# Learning to read a binder interface on a bacterial acyltransferase

The target is an acyltransferase from Bacteria.

Target sequence: MSIFRKIIFEFNKIYYPWKIRKTAKFYRGKLYVGGKSYVTGNTILGDNVCFNGMAISGKGEVNIGDNFHSGPGCQIITSFHNYEGNAIPYDDTFIDKDVIIGDNVWLGNNVIILGGVTIGEGAIIQAGSVVCKNIPPYAIAGGHPAISFKYRDKDHYNKLKKEERFH

Starting binder sequence: RLSDFYLDFIFNFFYRIFSSDDDDEDDFSDLRREFRQAFGDKFFNELKEMFKTPEGRRQFLEELRKQ

Every structure and outcome below is computed by a prediction model; none has been checked at the bench.

## Helices 1 to 3 and the loop at position 27

Q: Does I10E/E34Q/F43V improve binding, or is it a liability? The changes sit in binder helices 1, 2 and 3, in that order.

A: Neither; it's predicted neutral, so the baseline stays as it is. In the baseline, the binder's Ile10 packs against the target's Ile8 and Phe11. Glu10 instead meets the target's Tyr15 and hydrogen-bonds to its Tyr16, while the whole binder shifts. Gln34 still touches the target's Ile14, and Val43 keeps Ile7 but loses Ile3. New contacts elsewhere may offset the lost ones, but three changes at once can't be separated.

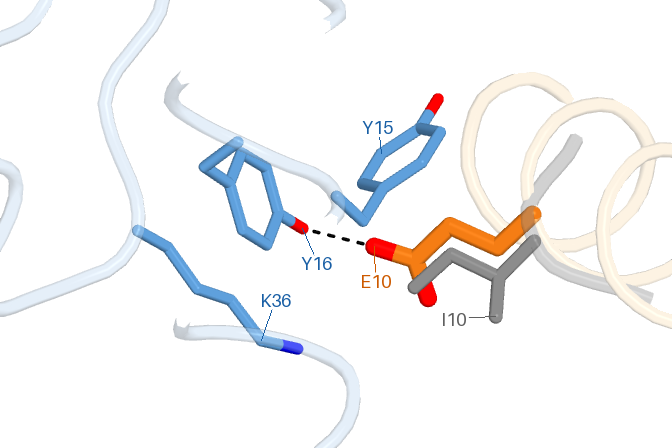
Close-up of I10E, with the old side chain in gray, the new one in orange and the target's Tyr15, Tyr16 and Lys36 in blue; the old binder is laid onto the new pose. Throughout, dashed lines are the polar contacts of just the one model drawn; a bond that most other predictions lack is treated as absent in the text.

Q: What would you expect if E34A, in binder helix 2, were applied to the binder and then tested against the target?

A: Expect stronger binding, by the model's prediction. E34A is carried forward into the baseline. Glu34 rests against the target's Ile14, and Ala34 still does. The likely reason is that a small, uncharged side chain suits greasy Ile14 better than a charged one.

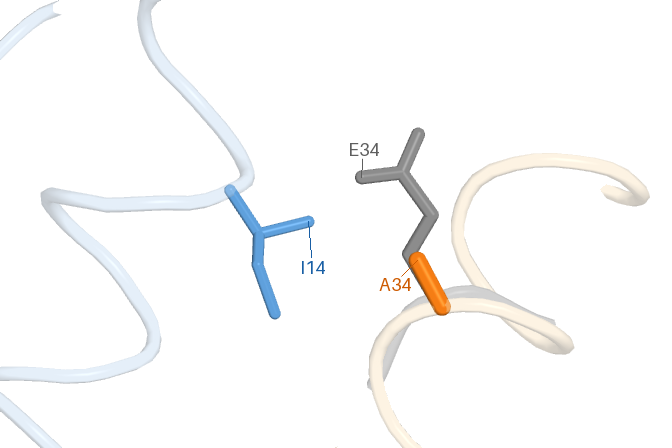
Close-up of E34A beside the target's Ile14.

Q: Would D27E, in the loop between binder helices 1 and 2, leave the binder binding the target any differently from the baseline?

A: No, essentially no differently, according to the prediction. The baseline is unchanged. Asp27 only grazes the target's Trp18 and Lys22, and so does Glu27. The change keeps the negative charge and adds a little length, which probably matters little where contact is this thin.

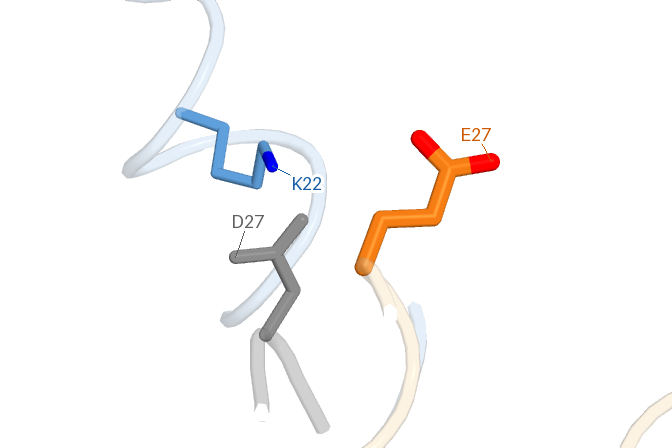
Close-up of D27E near the target's Lys22.

## Phenylalanines across helices 1, 2 and 4

Q: Hey, F13Q in binder helix 1: good idea or bad idea for binding?

A: Bad idea; predicted binding drops, and the baseline keeps Phe13. Both Phe13 and Gln13 pack against the target's Phe11 and Tyr15, so the set of neighbors survives. What changes is the chemistry: glutamine's polar amide is probably a poorer partner for these aromatic rings. The binder's Tyr6 gains a hydrogen bond to the target's Tyr16, but the binder's Phe35 and Ala38 lose contact with the target's Glu10.

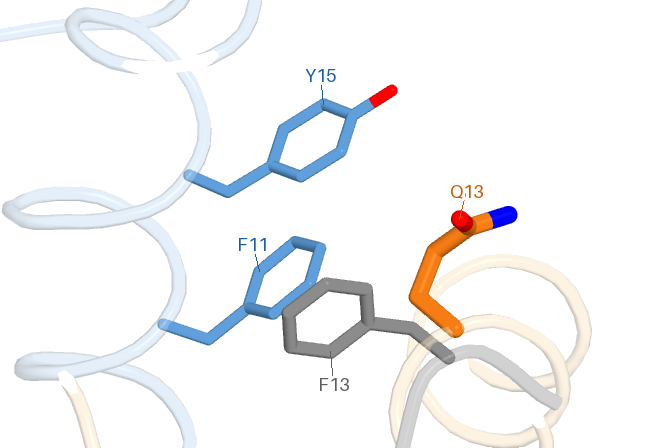
Close-up of F13Q with the target's Phe11 and Tyr15.

Q: Does binding survive F35A, in binder helix 2, intact?

A: No, it weakens drastically in the prediction, and the change is dropped. In the baseline, Phe35 packs against the target's Glu10, Phe11 and Ile14. With Ala35, the model can't settle on how the binder docks. Alanine removes the whole aromatic ring, likely leaving too little to fill the space between those residues.

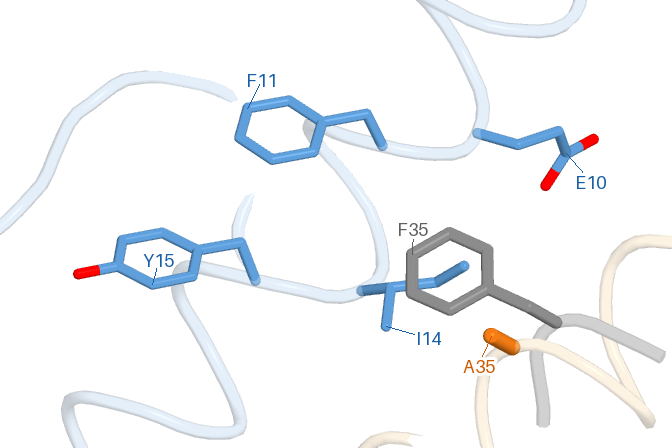
Close-up of F35A with the target's Glu10, Phe11, Ile14 and Tyr15.

Q: If you have time, could you check for me whether F9M/F13Q/F60L gives the target a stronger partner than the baseline? Two changes are in binder helix 1 and one is in helix 4.

A: No, a much weaker one, as predicted. The baseline stands. There, Phe9 and Phe13 pack against the target's Phe11 and Tyr15, while Phe60 covers Phe4 and Ile7. The mutant has no dependable docked arrangement. F13Q alone is harmful but still docks, so the larger loss probably involves F9M, F60L or the combination; this mutant can't say which.

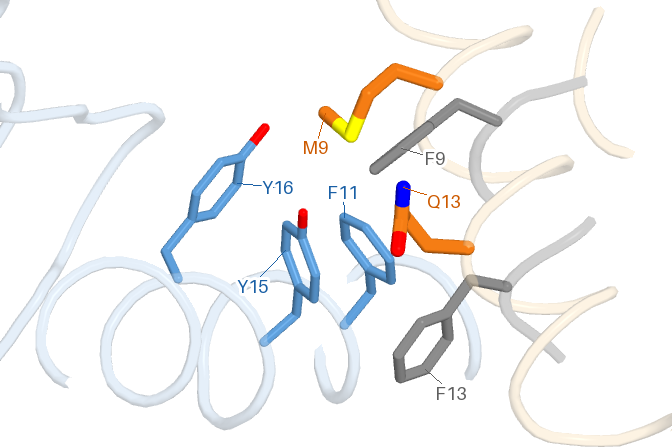
Close-up of F9M and F13Q with the target's Phe11, Tyr15 and Tyr16.

Q: Does F14L/F60A/E63V improve binding, or is it a liability? The first change is in binder helix 1, the others in helix 4.

A: It's a serious liability in the prediction, and none of it is kept. Baseline Phe14 packs against the target's Ile7 and Phe11, Phe60 against Phe4 and Ile7, and Glu63 against Phe4. In the mutant, the docked arrangement becomes unreliable. Two aromatic rings disappear together, a plausible reason for the loss, but the blame can't be divided among the three changes.

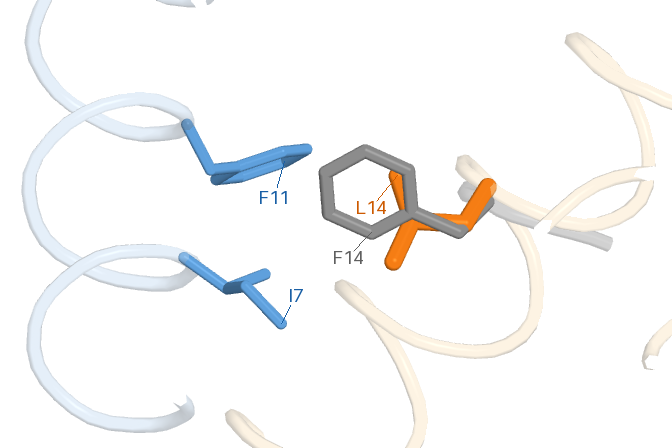
Close-up of F14L with the target's Ile7 and Phe11.

## The start of helix 1 and the loop after it

Q: What would you expect if Y6D, in binder helix 1, were applied to the binder and then tested against the target?

A: Expect stronger binding, the model predicts. Y6D joins E34A in the baseline. Tyr6 hydrogen-bonds to the target's Asn12 and packs against its Tyr16. Asp6 gives up both and forms a salt bridge with the target's Lys36. The binder's Ile10 also loses contact with the target's Ile8. Pairing opposite charges probably more than repays these losses.

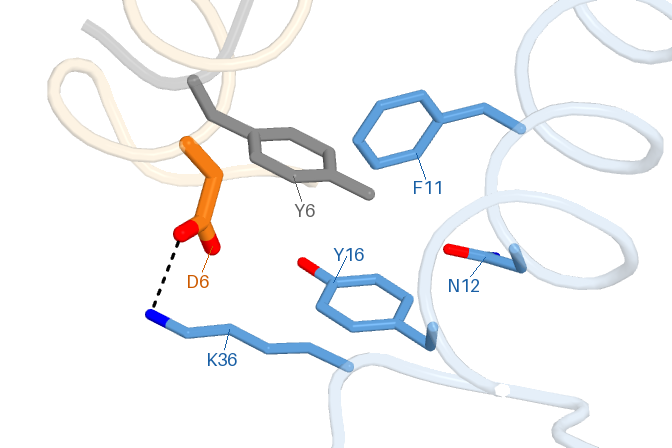
Close-up of Y6D with the target's Phe11, Asn12, Tyr16 and Lys36.

Q: Would D27K, in the loop between binder helices 1 and 2, leave the binder binding the target any differently from the baseline?

A: Yes, more weakly, by prediction, so Asp27 stays. Both Asp27 and Lys27 merely brush the target's Trp18. The contacts therefore explain little, but the change reverses the charge in a region close to the target's positive Lys22. Mild repulsion there is a reasonable guess.

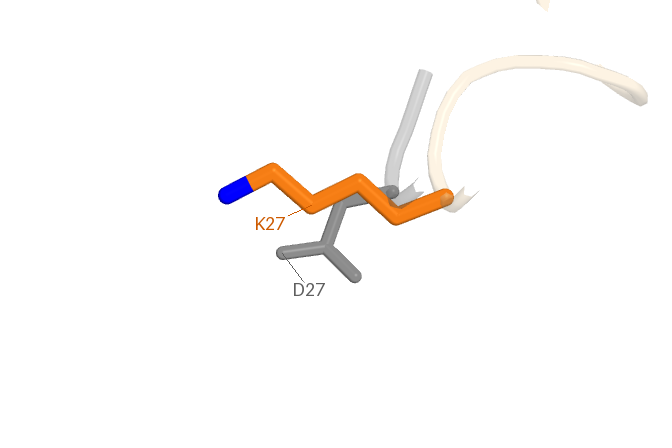
Close-up of D27K, where no target residue is near enough to be drawn.

Q: Hey, F13T/D27E/F39L: good idea or bad idea for binding? The changes span binder helix 1, the following loop and helix 2.

A: Bad idea; binding is predicted to drop, and the baseline is kept. Thr13 still meets the target's Phe11 and Tyr15, as Phe13 does. Phe39 packs against the target's Ile7 and Glu10; Leu39 keeps Ile7 but swaps Glu10 for Lys6. Glu27 barely reaches Trp18 and Lys22. Elsewhere, the binder's Phe43 and Phe60 both lose the target's Ile7, which may contribute, though no single change can be blamed.

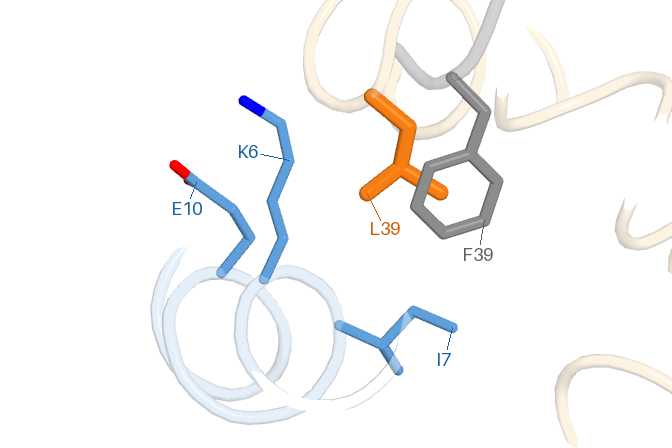
Close-up of F39L with the target's Lys6, Ile7 and Glu10.

Q: Does binding survive L2S/D6F/D27E intact? Position 2 is in the binder's opening loop, 6 in helix 1 and 27 in the next loop.

A: No, it weakens severely in the prediction, and the baseline keeps all three original residues. Leu2 packs against the target's Ile8, whereas Ser2 has no lasting contact. Phe6 packs against the target's Phe11 and Tyr16 but gives up Asp6's salt bridge with Lys36. Losing a greasy contact and a charge pair together probably hurts, though their shares remain unknown.

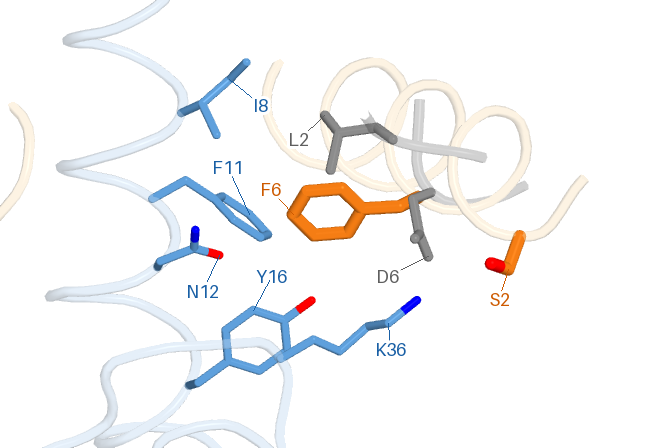
Close-up of D6F and L2S with the target's Ile8, Phe11, Asn12, Tyr16 and Lys36.

## Leucine, threonine and the packing of helices 1 to 4

Q: If you have time, could you check for me whether F9L/F39L/F43L gives the target a stronger partner than the baseline? These changes sit in binder helices 1, 2 and 3.

A: No, an equivalent one, as modelled. The baseline doesn't move. Leu9 keeps Phe9's contacts with the target's Phe11 and Tyr15. Leu39 keeps Ile7 and Glu10 and adds Lys6, while Leu43 keeps Ile3 but loses Ile7. The binder's Leu31 also loses Ile14 and Tyr15. Leucine remains greasy, which may be why the combined cost is small.

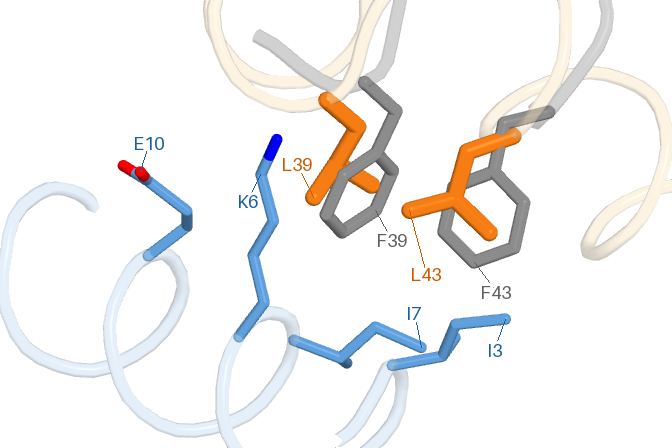
Close-up of F39L and F43L with the target's Ile3, Lys6, Ile7 and Glu10.

Q: Does I10L/F60R/L64A improve binding, or is it a liability? Position 10 is in binder helix 1; the other two are in helix 4.

A: It's a major liability by prediction, and the baseline is retained. Its Ile10 packs against the target's Phe11, Phe60 against Phe4 and Ile7, and Leu64 against Ile8. The mutant's docking can't be trusted. Putting a positive charge at 60 and shrinking 64 both plausibly damage a greasy patch, but the changes aren't tested separately here.

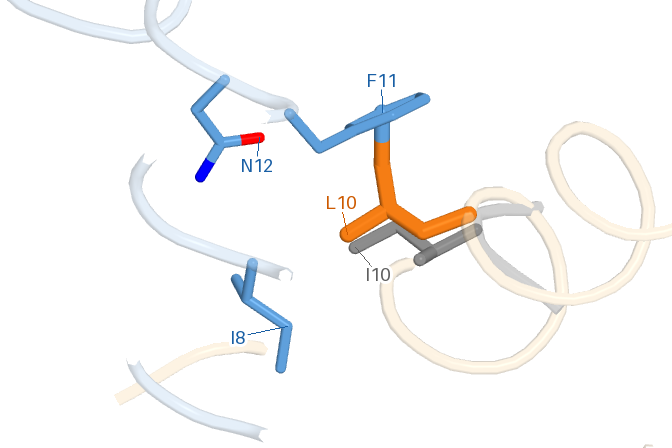
Close-up of I10L with the target's Ile8, Phe11 and Asn12.

Q: What would you expect if D27E were applied to the binder, now carrying Asp6 and Ala34, and then tested against the target?

A: Expect roughly unchanged binding, the model suggests. Asp27 remains in the baseline. It lightly touches the target's Trp18, and Glu27 adds only a faint touch on Lys22. Keeping the same charge at this edge probably leaves little to gain or lose.

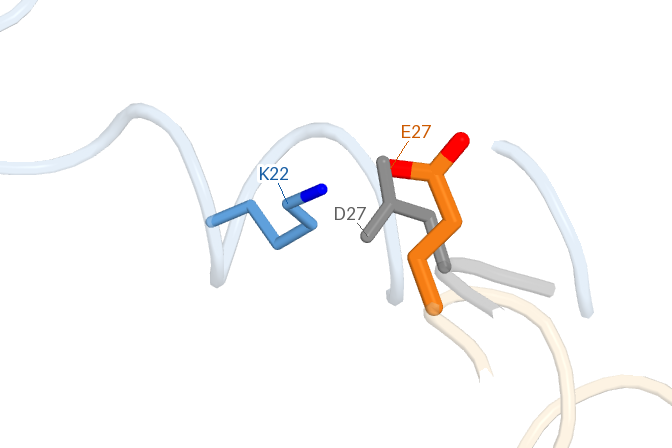
Close-up of D27E near the target's Lys22.

Q: Would F9L/F13T/F39L leave the binder binding the target any differently from the baseline? Two changes are in binder helix 1 and one is in helix 2.

A: Yes, more strongly, in the prediction. All three changes enter the baseline. Leu9 and Thr13 keep the contacts of the phenylalanines they replace, with the target's Phe11 and Tyr15. Leu39 keeps Glu10 but loses Ile7, while the binder's Leu64 gains Phe4. Smaller side chains may fit better together here, but the contacts don't clearly explain the gain, and no one change earns the credit.

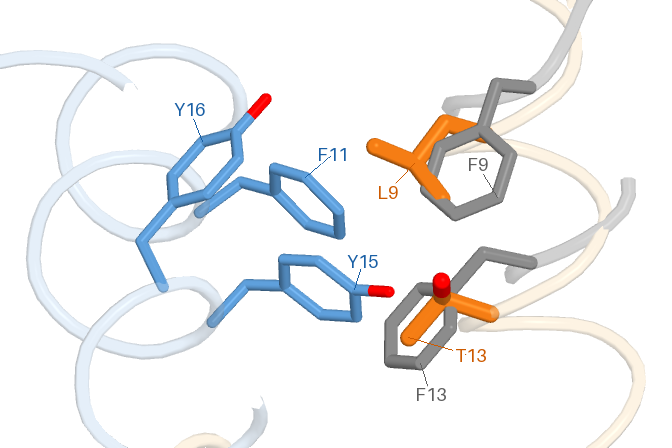
Close-up of F9L and F13T with the target's Phe11, Tyr15 and Tyr16.

Q: Hey, L31D in binder helix 2: good idea or bad idea for binding?

A: Bad idea; predicted binding falls sharply, and Leu31 stays. It packs against the target's Ile14, Tyr15 and Trp18. With Asp31, the model finds no reliable docking. A negative charge is probably badly placed among such largely greasy neighbors.

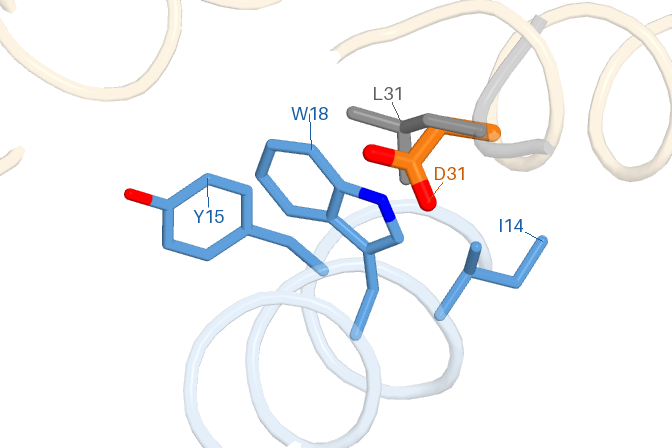
Close-up of L31D with the target's Ile14, Tyr15 and Trp18, the variant laid onto the earlier design's pose.

## Positions 22, 41 and 60

Q: Does binding survive D41A, in binder helix 3, intact?

A: Yes, intact, as far as the model predicts. The baseline still keeps Asp41. Neither Asp41 nor Ala41 has a lasting contact with the target, so removing this charge likely has little direct effect on the interface.

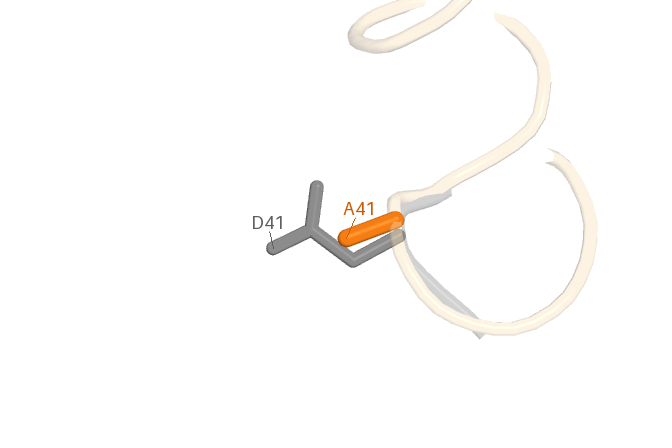
Close-up of D41A, where no target residue is near enough to be drawn.

Q: If you have time, could you check for me whether D22N, in the loop after binder helix 1, gives the target a stronger partner than the baseline?

A: No, an equivalent one, by prediction, and Asp22 remains. Neither side chain holds a steady contact with the target. The binder's Leu39 picks up the target's Ile7, yet that brings no predicted gain. Losing a charge this far from the contacts probably matters little.

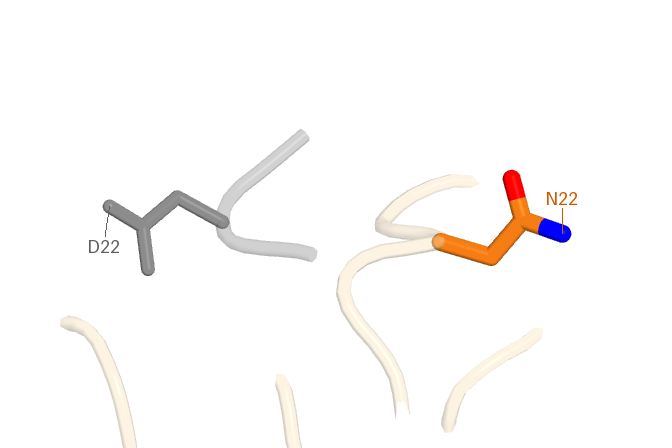
Close-up of D22N, with the old binder laid onto the new pose and no target residue near enough to be drawn.

Q: Does F60E, in binder helix 4, improve binding, or is it a liability?

A: It's a severe liability in the prediction, and the baseline keeps Phe60. Phe60 packs against the target's Phe4 and Ile7; Glu60 holds only Phe4. The binder's Gln67 also loses its hydrogen bond to the target's Ser2. A charged side chain is likely a poor replacement for an aromatic one on this greasy patch.

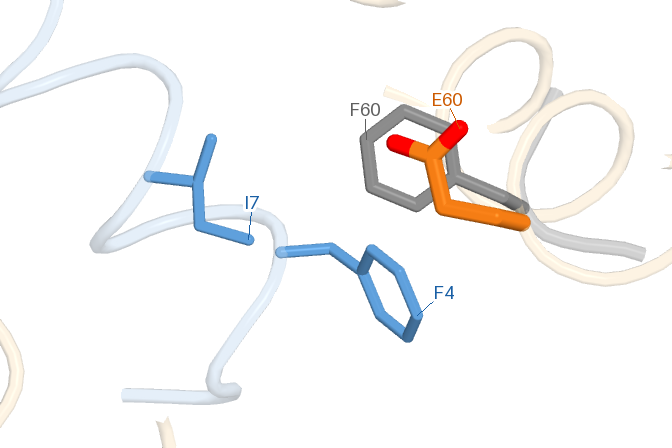
Close-up of F60E with the target's Phe4 and Ile7.

## The best design and what the target wants

The best design overall is the F9L/F13T/F39L mutant, which also carries E34A and Y6D. It is predicted to bind far more strongly than the starting binder.

Final binder sequence: RLSDFDLDLIFNTFYRIFSSDDDDEDDFSDLRRAFRQALGDKFFNELKEMFKTPEGRRQFLEELRKQ

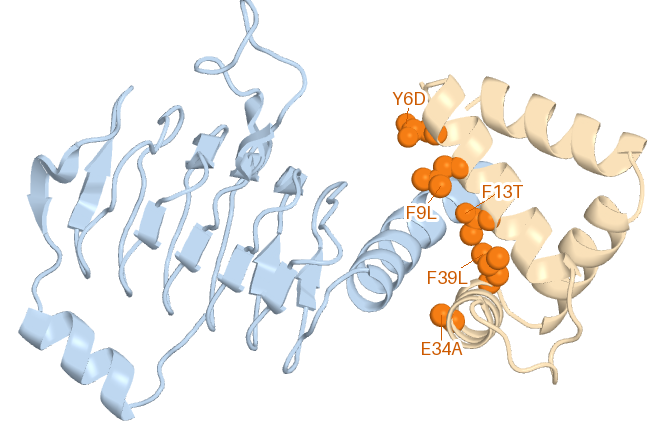
The whole final complex, with the target in pale blue, the binder in pale orange and the side chains that differ from the start as orange spheres.

The predictions favor a binder that covers the target's greasy surface with well-matched nonpolar side chains. The clearest evidence is at binder positions 31, 35 and 60. Keep leucine at 31, against Ile14, Tyr15 and Trp18, and avoid aspartate. Keep phenylalanine at 35, against Phe11 and Ile14; alanine is too small. Keep phenylalanine at 60, against Phe4 and Ile7, and avoid glutamate.

At 34, beside Ile14, small and uncharged alanine is favored over glutamate. At 6, aspartate is favored over tyrosine because it can pair with Lys36. At 27, a negative charge is the safer choice: aspartate and glutamate look equivalent, while lysine looks worse.

Other lessons need more caution. Leucine at 9 and 39 and threonine at 13 belong to the best design, but their benefit is shown only together; glutamine at 13 is unfavorable by itself. Nonpolar residues at 2, 14 and 64 make sensible contacts, but their replacements fail only in company. Positions 10 and 43 tolerate some combined changes, so their separate needs remain open. Positions 22 and 41 lie away from the contacts, and the single changes tried there are predicted to make little difference.